Interviewer: The target is the SGF29 C-terminal domain of SAGA-associated factor 29 homolog A from Arabidopsis thaliana.

Target sequence: EAYASLKGEQVAARVTAEDAEKDEWFVVKVIHFDRETKEVEVLDEEPGDDEEGGGQRTYKLSMSCILPFPKRNDPSSTQEFIPGKHVLAVYPGTTALYKATVISTPRKRKSDEYLLEFDDDEEDGALPQRTVPFHKVVALPEGHRQ

Starting minibinder: GPLSPAEERRQMRIYLLRRRIRVAEEMLKYILGPKYVEEQGRGPSSSSIAREFAELRRLKAELAEAKRQ

Predicted starting complex, target first:
Amino acid sequence: EAYASLKGEQVAARVTAEDAEKDEWFVVKVIHFDRETKEVEVLDEEPGDDEEGGGQRTYKLSMSCILPFPKRNDPSSTQEFIPGKHVLAVYPGTTALYKATVISTPRKRKSDEYLLEFDDDEEDGALPQRTVPFHKVVALPEGHRQ
Amino acid sequence: GPLSPAEERRQMRIYLLRRRIRVAEEMLKYILGPKYVEEQGRGPSSSSIAREFAELRRLKAELAEAKRQ
Repeated sequence: EAYASLKGEQVAARVTAEDAEKDEWFVVKVIHFDRETKEVEVLDEEPGDDEEGGGQRTYKLSMSCILPFPKRNDPSSTQEFIPGKHVLAVYPGTTALYKATVISTPRKRKSDEYLLEFDDDEEDGALPQRTVPFHKVVALPEGHRQ
Repeated sequence: GPLSPAEERRQMRIYLLRRRIRVAEEMLKYILGPKYVEEQGRGPSSSSIAREFAELRRLKAELAEAKRQ
């Protein structure tokens, strides 16, 4: 099934404490999918510190906590998010996703990148416009708490 | 033996705080780096730099508190 094809791929994952008021999304790697329990085992590739043994953390999530990224090698088969659409996108230089608004699309820009404005990213009363590759942008999930 | 539910929540909170700290450090590296200037046509505002440093300080204080519990 579609979830088995995600093994070894990066996905967006909601890794939120039980009592959190806001959803947090990080880039993680799928390492296993259990078809009977419908759980996905993921690896956070960011290294731990010495107190955590220096190792990368694995944990299990339900399928509702992951969003696959668009495939790099098939951009024409992926529907573009139109200007004004709210999305989740990987903030430049990081492995965290935040809510953003589409300003311009890869097709309009004749590139593989969106132009986005991220929530809470104000500088001097305006939101900077940041470029983000299309394969690092996903639909904003229903009920997202930012 | 396995961790109690309270200790599991504490360990998850510590993990998430460390993850947020790393993200804040990477955001700061980005806004102070050459790609920011290439994209924005100017250097970062003093307010955006101050905001990222303040966030980093706040997260580190929260992490220290979580480790004491």

All structures and outcomes here are computed predictions, not measurements.

The first design is Val23Ala/Met27Lys/Ser48Arg. Binder Val23 touches target Thr94 and Ala96, Met27 meets Tyr91 and Tyr98, and Ser48 hydrogen-bonds to Glu123. What happens?

Designer: Predicted binding is about level, so the start remains our reference, the design to beat. Ala23 only grazes the target, Lys27 keeps both tyrosines, and Arg48 pairs with Asp121 and Glu123 but approaches the target's positive Arg130. Gains and losses may cancel.

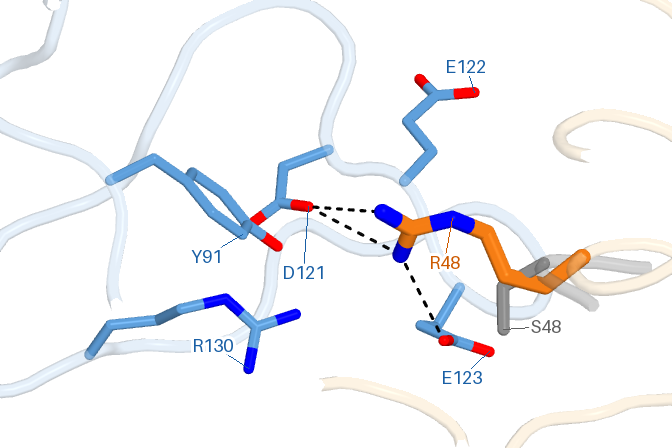
Ser48Arg near target Asp121, Glu123 and Arg130, with the old side chain gray, the new orange and target residues blue. Dashes in these pictures mark polar contacts in a single prediction; only those that persist from model to model count as bonds in the text.

Interviewer: What about Arg51Tyr, in helix 3? The arginine hydrogen-bonds to the backbone of target Glu122.

Designer: That is a poorer predicted binder. Tyr51 finds no lasting partner, and binder Tyr15 and Arg19 lose some contacts, so the ring may disturb how the binder sits.

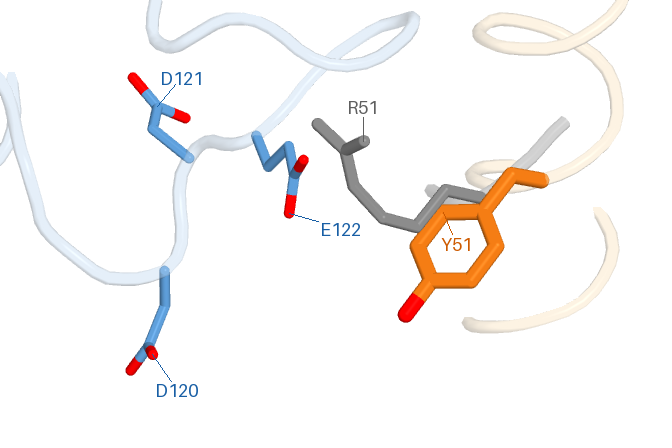
Arg51Tyr beside target Asp120, Asp121 and Glu122.

Interviewer: And Arg19Leu/Val23Tyr/Gln40Thr? Arg19 bonds to target Asp44 and Thr95 while lying against Phe26 and Glu46. Val23 touches Thr94 and Ala96, and Gln40 bonds to the Gln129 backbone.

Designer: It too is a poorer predicted binder, and its pose shifts. Leu19 meets target Val15 and Phe26, Tyr23 adds Tyr98, and Thr40 touches Glu123. Removing a positive charge from an acidic patch is a plausible cause, though not isolated.

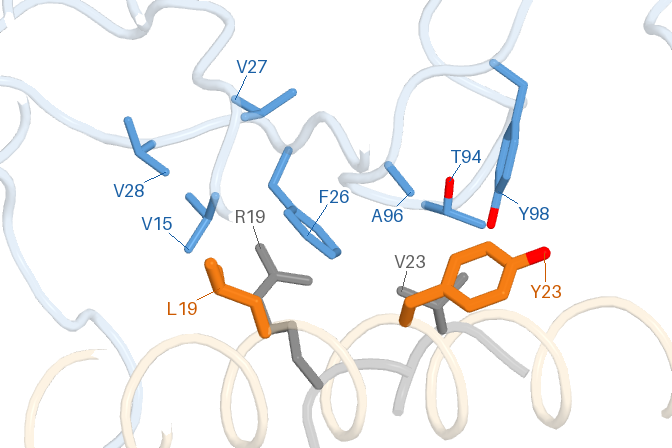
Arg19Leu/Val23Tyr with target Val15, Phe26, Thr94, Ala96 and Tyr98.

Interviewer: What does Val23Ile do alone, beside target Thr94 and Ala96?

Designer: The prediction hardly moves. Ile23 rests on target Phe26 and Ala96, apparently trading one nonpolar contact for another.

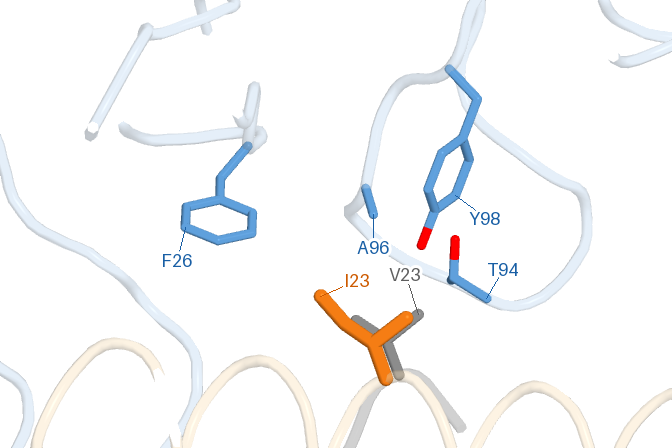
Val23Ile among target Phe26, Thr94, Ala96 and Tyr98.

Interviewer: Next is Tyr15Val/Arg18Lys/Arg51Asn. Tyr15 bonds to target Asp44 and Tyr59 and touches Arg57, Arg18 pairs with Asp49 and Glu52, and Arg51 holds the Glu122 backbone.

Designer: This is a comparable predicted binder. Val15 touches only target Tyr59, while Lys18 keeps both salt bridges and adds Glu51, perhaps compensating. Asn51 has no stable partner, so that lost backbone bond alone probably doesn't explain Arg51Tyr.

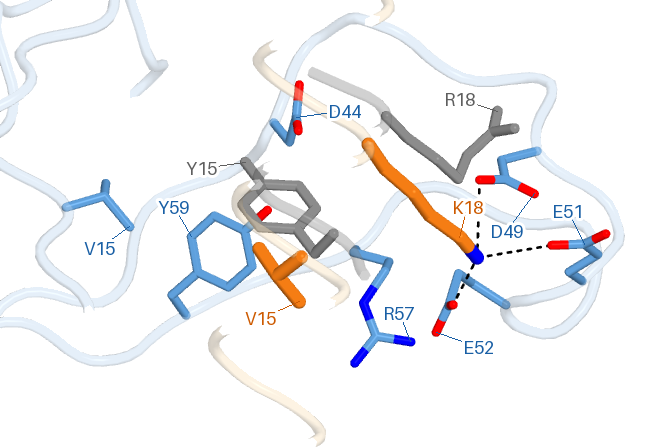
Tyr15Val/Arg18Lys with target Asp44, Asp49, Glu51, Glu52 and Tyr59.

Interviewer: How about Leu16His/Arg19Thr/Gln40Tyr? Leu16 lies on target Val15 and Ala17, Arg19 bonds to Asp44 and Thr95, and Gln40 to Gln129.

Designer: It is a far poorer predicted binder, with no reliable placement from which to read contacts. Losing Arg19 is again a suspect, but the other mutations could contribute.

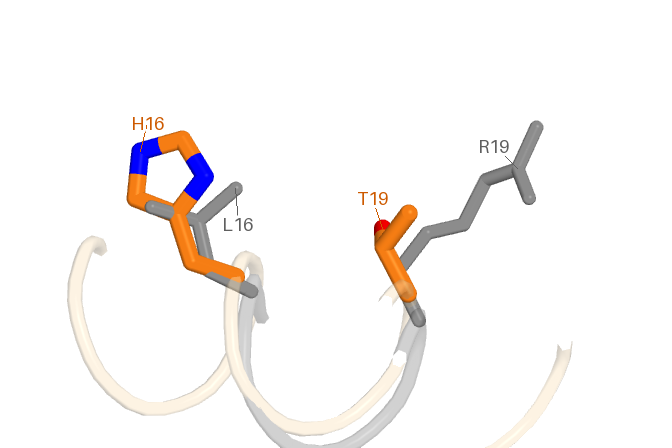
Leu16His/Arg19Thr, with the old binder laid onto the new pose.

Interviewer: And Met12Glu, in helix 1? The methionine just brushes target Val15 and Arg57.

Designer: That makes a better predicted binder and becomes the reference. Glu12 only skims target Tyr59. Binder Arg19 gains bonds to the Val27 and Thr95 backbones, but other contacts disappear, so the reason is unclear.

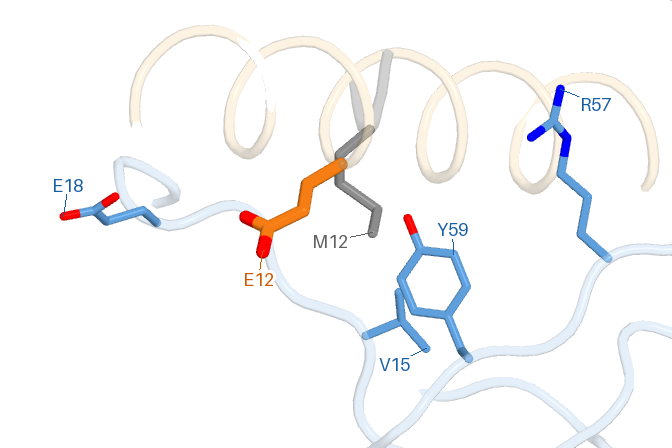
Met12Glu near target Val15, Arg57 and Tyr59.

Interviewer: From there, Glu12Asn/Leu16Arg/Gln40Tyr? Glu12 skims target Tyr59, Leu16 now rests on Phe26, and Gln40 bonds to Arg130.

Designer: The result is a much poorer predicted binder. Asn12 bonds to target Arg57 and Tyr40 keeps Arg130, but Arg16 scarcely reaches Ala17, and binder Arg19 loses its new backbone bonds. Putting a charge on a nonpolar patch may be the problem.

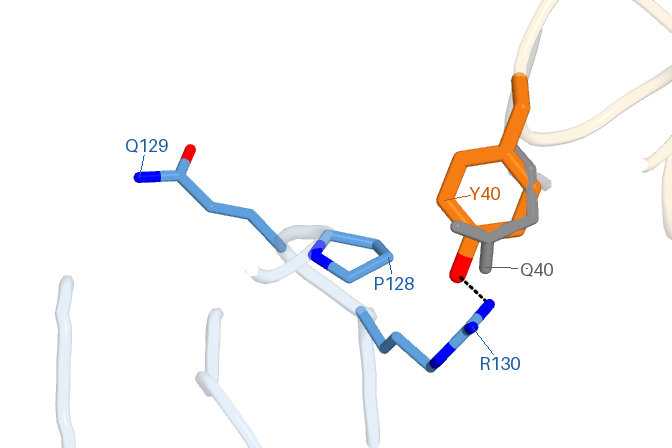
Gln40Tyr beside target Pro128, Gln129 and Arg130.

Interviewer: What of Glu12Phe/Glu26Gln/Gln40Arg? Glu12 and Gln40 start as before, while Glu26 touches target Thr94 and bonds to Thr95, close to the negative Glu46.

Designer: It is a slightly better predicted binder, and all three mutations carry forward. Phe12 lies against target Tyr59, Gln26 bonds to Glu46 and the Thr95 backbone, and Arg40 forms salt bridges with Glu123 and Asp124. Turning repulsion into a hydrogen bond with an amide may help, but so may either other change.

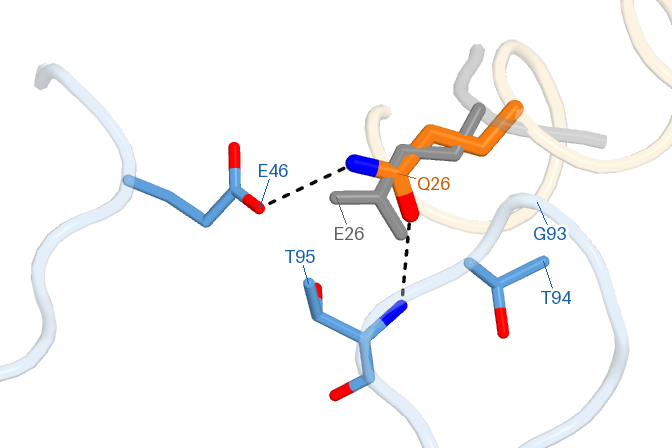
Glu26Gln with target Glu46, Thr94 and Thr95.

Interviewer: Does Val23Thr change things at target Thr94 and Ala96?

Designer: Predicted binding stays much the same. Thr23 touches target Thr94 and Tyr98. This site seems tolerant of modestly sized side chains, and valine stays.

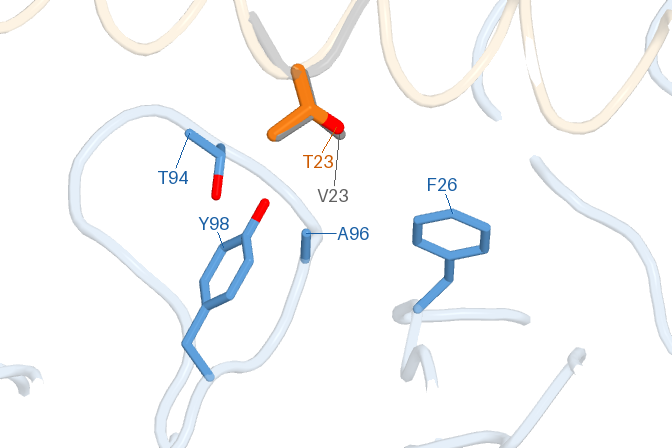
Val23Thr among target Phe26, Thr94, Ala96 and Tyr98.

Interviewer: And Gln26Thr, where the glutamine bridges target Glu46 and the Thr95 backbone?

Designer: A poorer predicted binder results. Thr26 sits against target Gly93 and Thr94 but makes neither hydrogen bond, probably because it is too short.

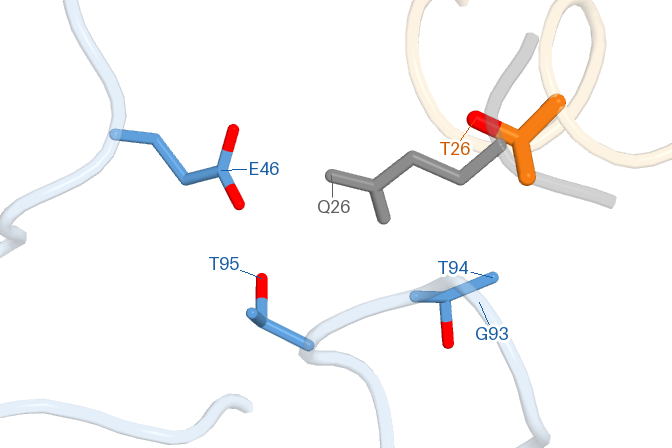
Gln26Thr with target Glu46, Gly93, Thr94 and Thr95.

Interviewer: What about Arg51Lys, at the contact with the backbone of target Glu122?

Designer: It is a similar predicted binder, so the reference stands. Lys51 bonds to the backbone of target Asp120 instead, seemingly an even exchange.

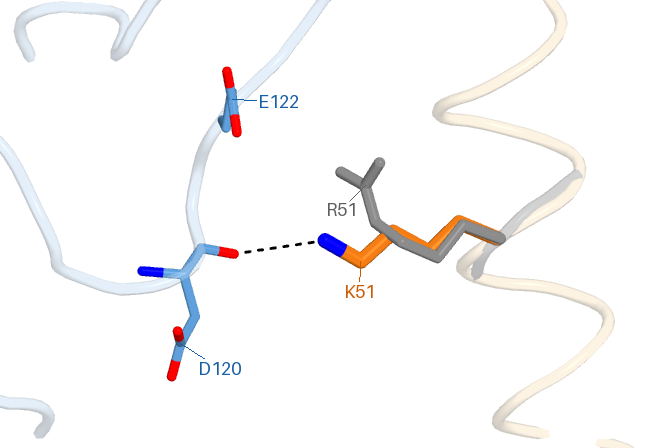
Arg51Lys beside target Asp120 and Glu122.

Interviewer: Phe12Tyr adds a hydroxyl to the ring lying on target Tyr59. How does that fare?

Designer: It gives a poorer predicted binder. Tyr12 leaves target Tyr59 for Thr16 and Ala17, bonding to the Thr16 backbone. The hydroxyl may draw the ring into a less useful position.

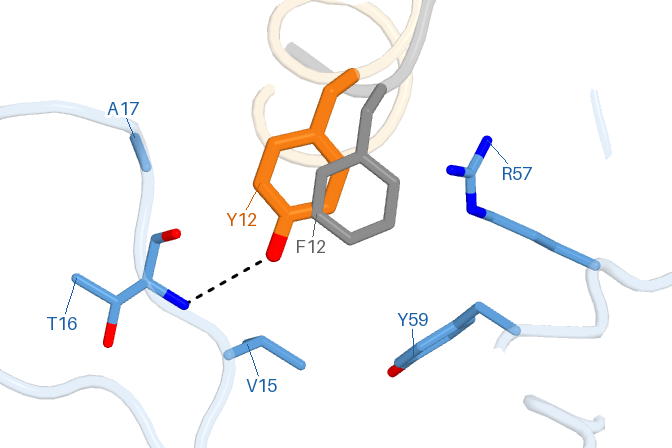
Phe12Tyr with target Thr16, Ala17 and Tyr59.

Interviewer: Now Met27Tyr/Tyr36Gln/Lys67Arg, one in each helix. Met27 touches target Tyr91 and Tyr98, Tyr36 bonds to Glu123 and touches Arg130, and Lys67 pairs with Asp49 and Glu51.

Designer: This is a better predicted binder and the new reference. Tyr27 rests on target Tyr91, Gln36 bonds to Arg130, and Arg67 adds Glu52 to its partners. Binder Glu39 also gains a salt bridge to Arg130. Improved polar pairing in both regions may explain it, with no single mutation isolated.

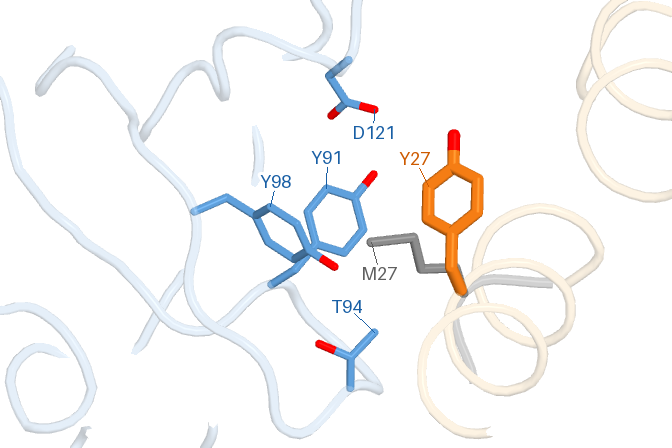
Met27Tyr near target Tyr91, Tyr98 and Asp121.

Interviewer: And Arg40Tyr/Ser45Tyr/Arg67His? Arg40 now bonds to the backbones of target Asp121 and Ala126, Ser45 in the binder's loop to Glu123, and Arg67 to Asp49, Glu51 and Glu52.

Designer: Together they make a poorer predicted binder. Neither tyrosine holds a contact, and His67 only brushes target Glu51. Largely uncharged rings seem ill suited to replace those bonds to acidic stretches.

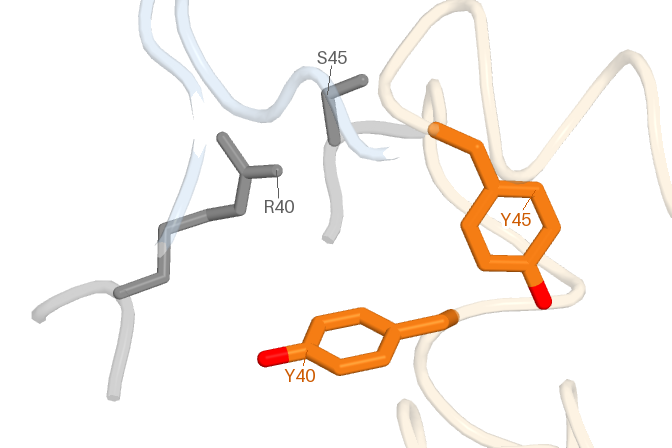
Arg40Tyr/Ser45Tyr, with the old binder superimposed on the new pose.

Interviewer: What does Arg18Asn do? The arginine lies along target Gly48 and Asp49 and pairs with Glu52.

Designer: It leaves predicted binding about even, and is not kept. Asn18 hydrogen-bonds to target Asp49, which may make up for the salt bridge.

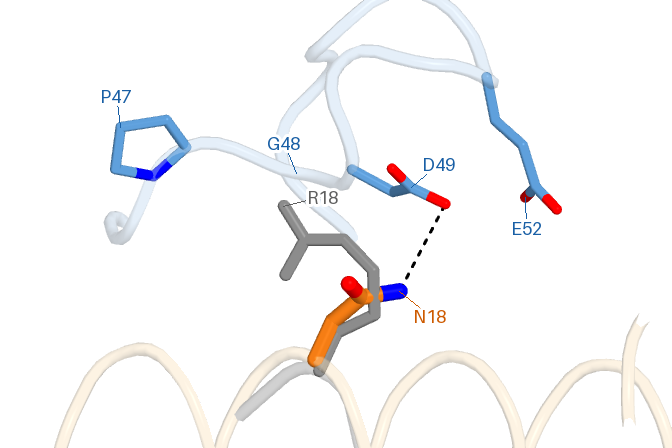
Arg18Asn beside target Gly48, Asp49 and Glu52.

Interviewer: How about Gln11Trp/Arg18Tyr/Arg19Thr? Gln11 grazes target Arg57, Arg18 pairs with Glu52, and Arg19 bonds to Val27, Asp44 and Thr95.

Designer: That is a far poorer predicted binder, with no trustworthy docked arrangement. Every replacement of Arg19 so far accompanies a decline, suggesting an anchor, although always alongside other mutations.

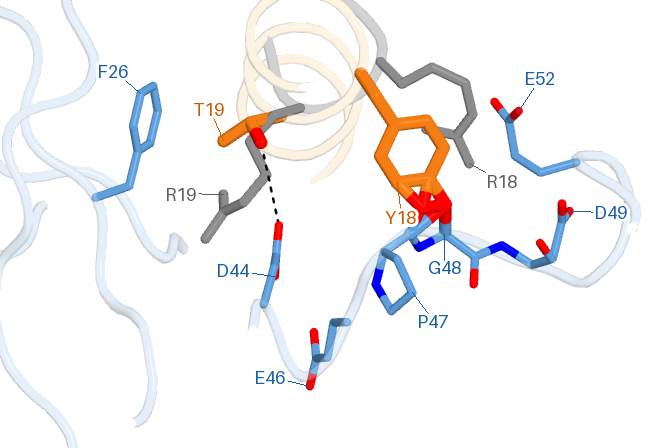
Arg18Tyr/Arg19Thr with target Phe26, Asp44, Glu46, Asp49 and Glu52.

Interviewer: And Gln26Arg? The glutamine bonds to target Glu46 and Thr95 and touches Thr94.

Designer: This single change yields a much poorer predicted binder. Arg26 forms a salt bridge with target Glu46 and keeps Thr94, but loses Thr95. It may also crowd binder Arg19 and Arg22, already at Glu46. The contacts alone don't explain so large a drop.

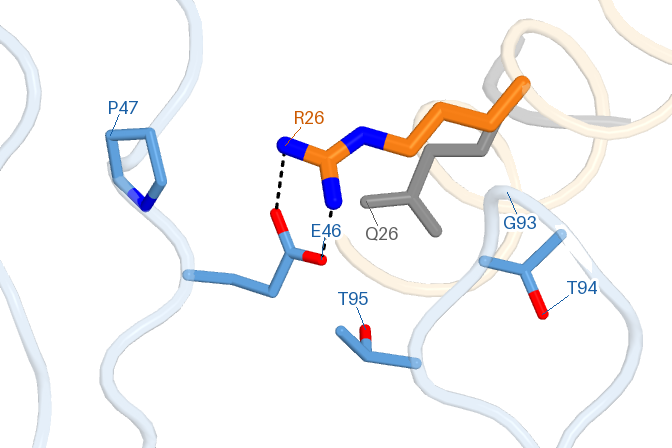
Gln26Arg with target Glu46, Thr94 and Thr95.

Interviewer: What about Tyr27Met/Arg40Gln/Arg67Lys? Tyr27 rests on target Tyr91, Arg40 holds the Asp121 and Ala126 backbones, and Arg67 pairs with Asp49, Glu51 and Glu52.

Designer: It is a roughly equivalent predicted binder, so the reference stays. Met27 touches target Tyr91 and Tyr98, Gln40 bonds to the Gln129 backbone, and Lys67 pairs with Glu51. These starting residues seem adequate here, hinting that Gln36 matters in the earlier gain without proving it.

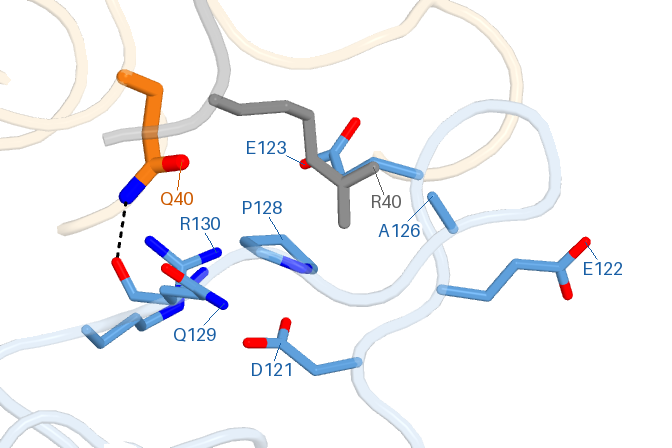
Arg40Gln near target Asp121, Ala126, Gln129 and Arg130.

Interviewer: Which design comes out best overall?

Designer: The one carrying Met12Phe/Glu26Gln/Met27Tyr/Tyr36Gln/Gln40Arg/Lys67Arg. It is a far better predicted binder than the start, with a confidently modelled interface.

Its sequence: GPLSPAEERRQFRIYLLRRRIRVAEQYLKYILGPKQVEERGRGPSSSSIAREFAELRRLKAELAEARRQ

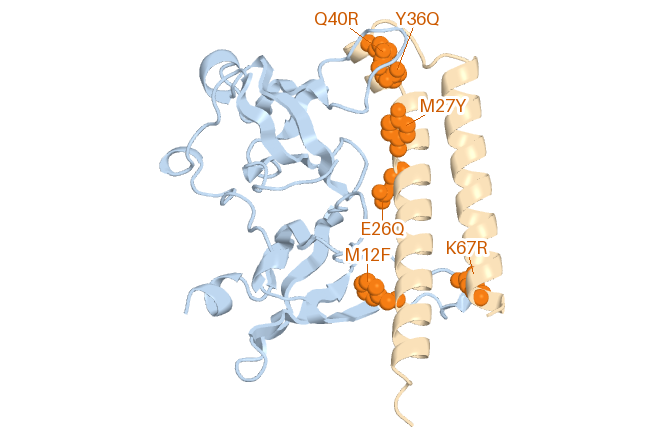
The final complex, with the target pale blue, the binder pale orange and side chains that differ from the start as orange spheres.

Interviewer: So what does this target want from a binder?

Designer: The predictions favor a first helix that offers positive charges and hydrogen bonds to an acidic surface. Binder Arg19 appears central, joining target Asp44, Val27 and Thr95, with Arg20 and Arg22 pairing with target Glu24 and Glu46. Binder position 26 does best with glutamine, whose neutral amide reaches both Glu46 and Thr95.

Around these, the favored design sets Phe12 and Tyr15 against target Tyr59, Leu16 against Val15, and Tyr27 and Tyr30 against Tyr91. Binder Gln36 and Glu39 engage target Arg130. Position 40 suits arginine or glutamine, and position 67 a positive charge near target Glu51. There is latitude for polar residues at 18 and 51, modestly sized ones at 23, methionine at 27 and perhaps valine at 15.

The predictions disfavor threonine or arginine at binder position 26 and tyrosine at 12 or 51. Less certainly, because the mutations come in groups, they argue against replacing Arg19 or Leu16, or putting rings at 40, 45 and 67. Even on this acidic surface, an added salt bridge need not improve predicted binding.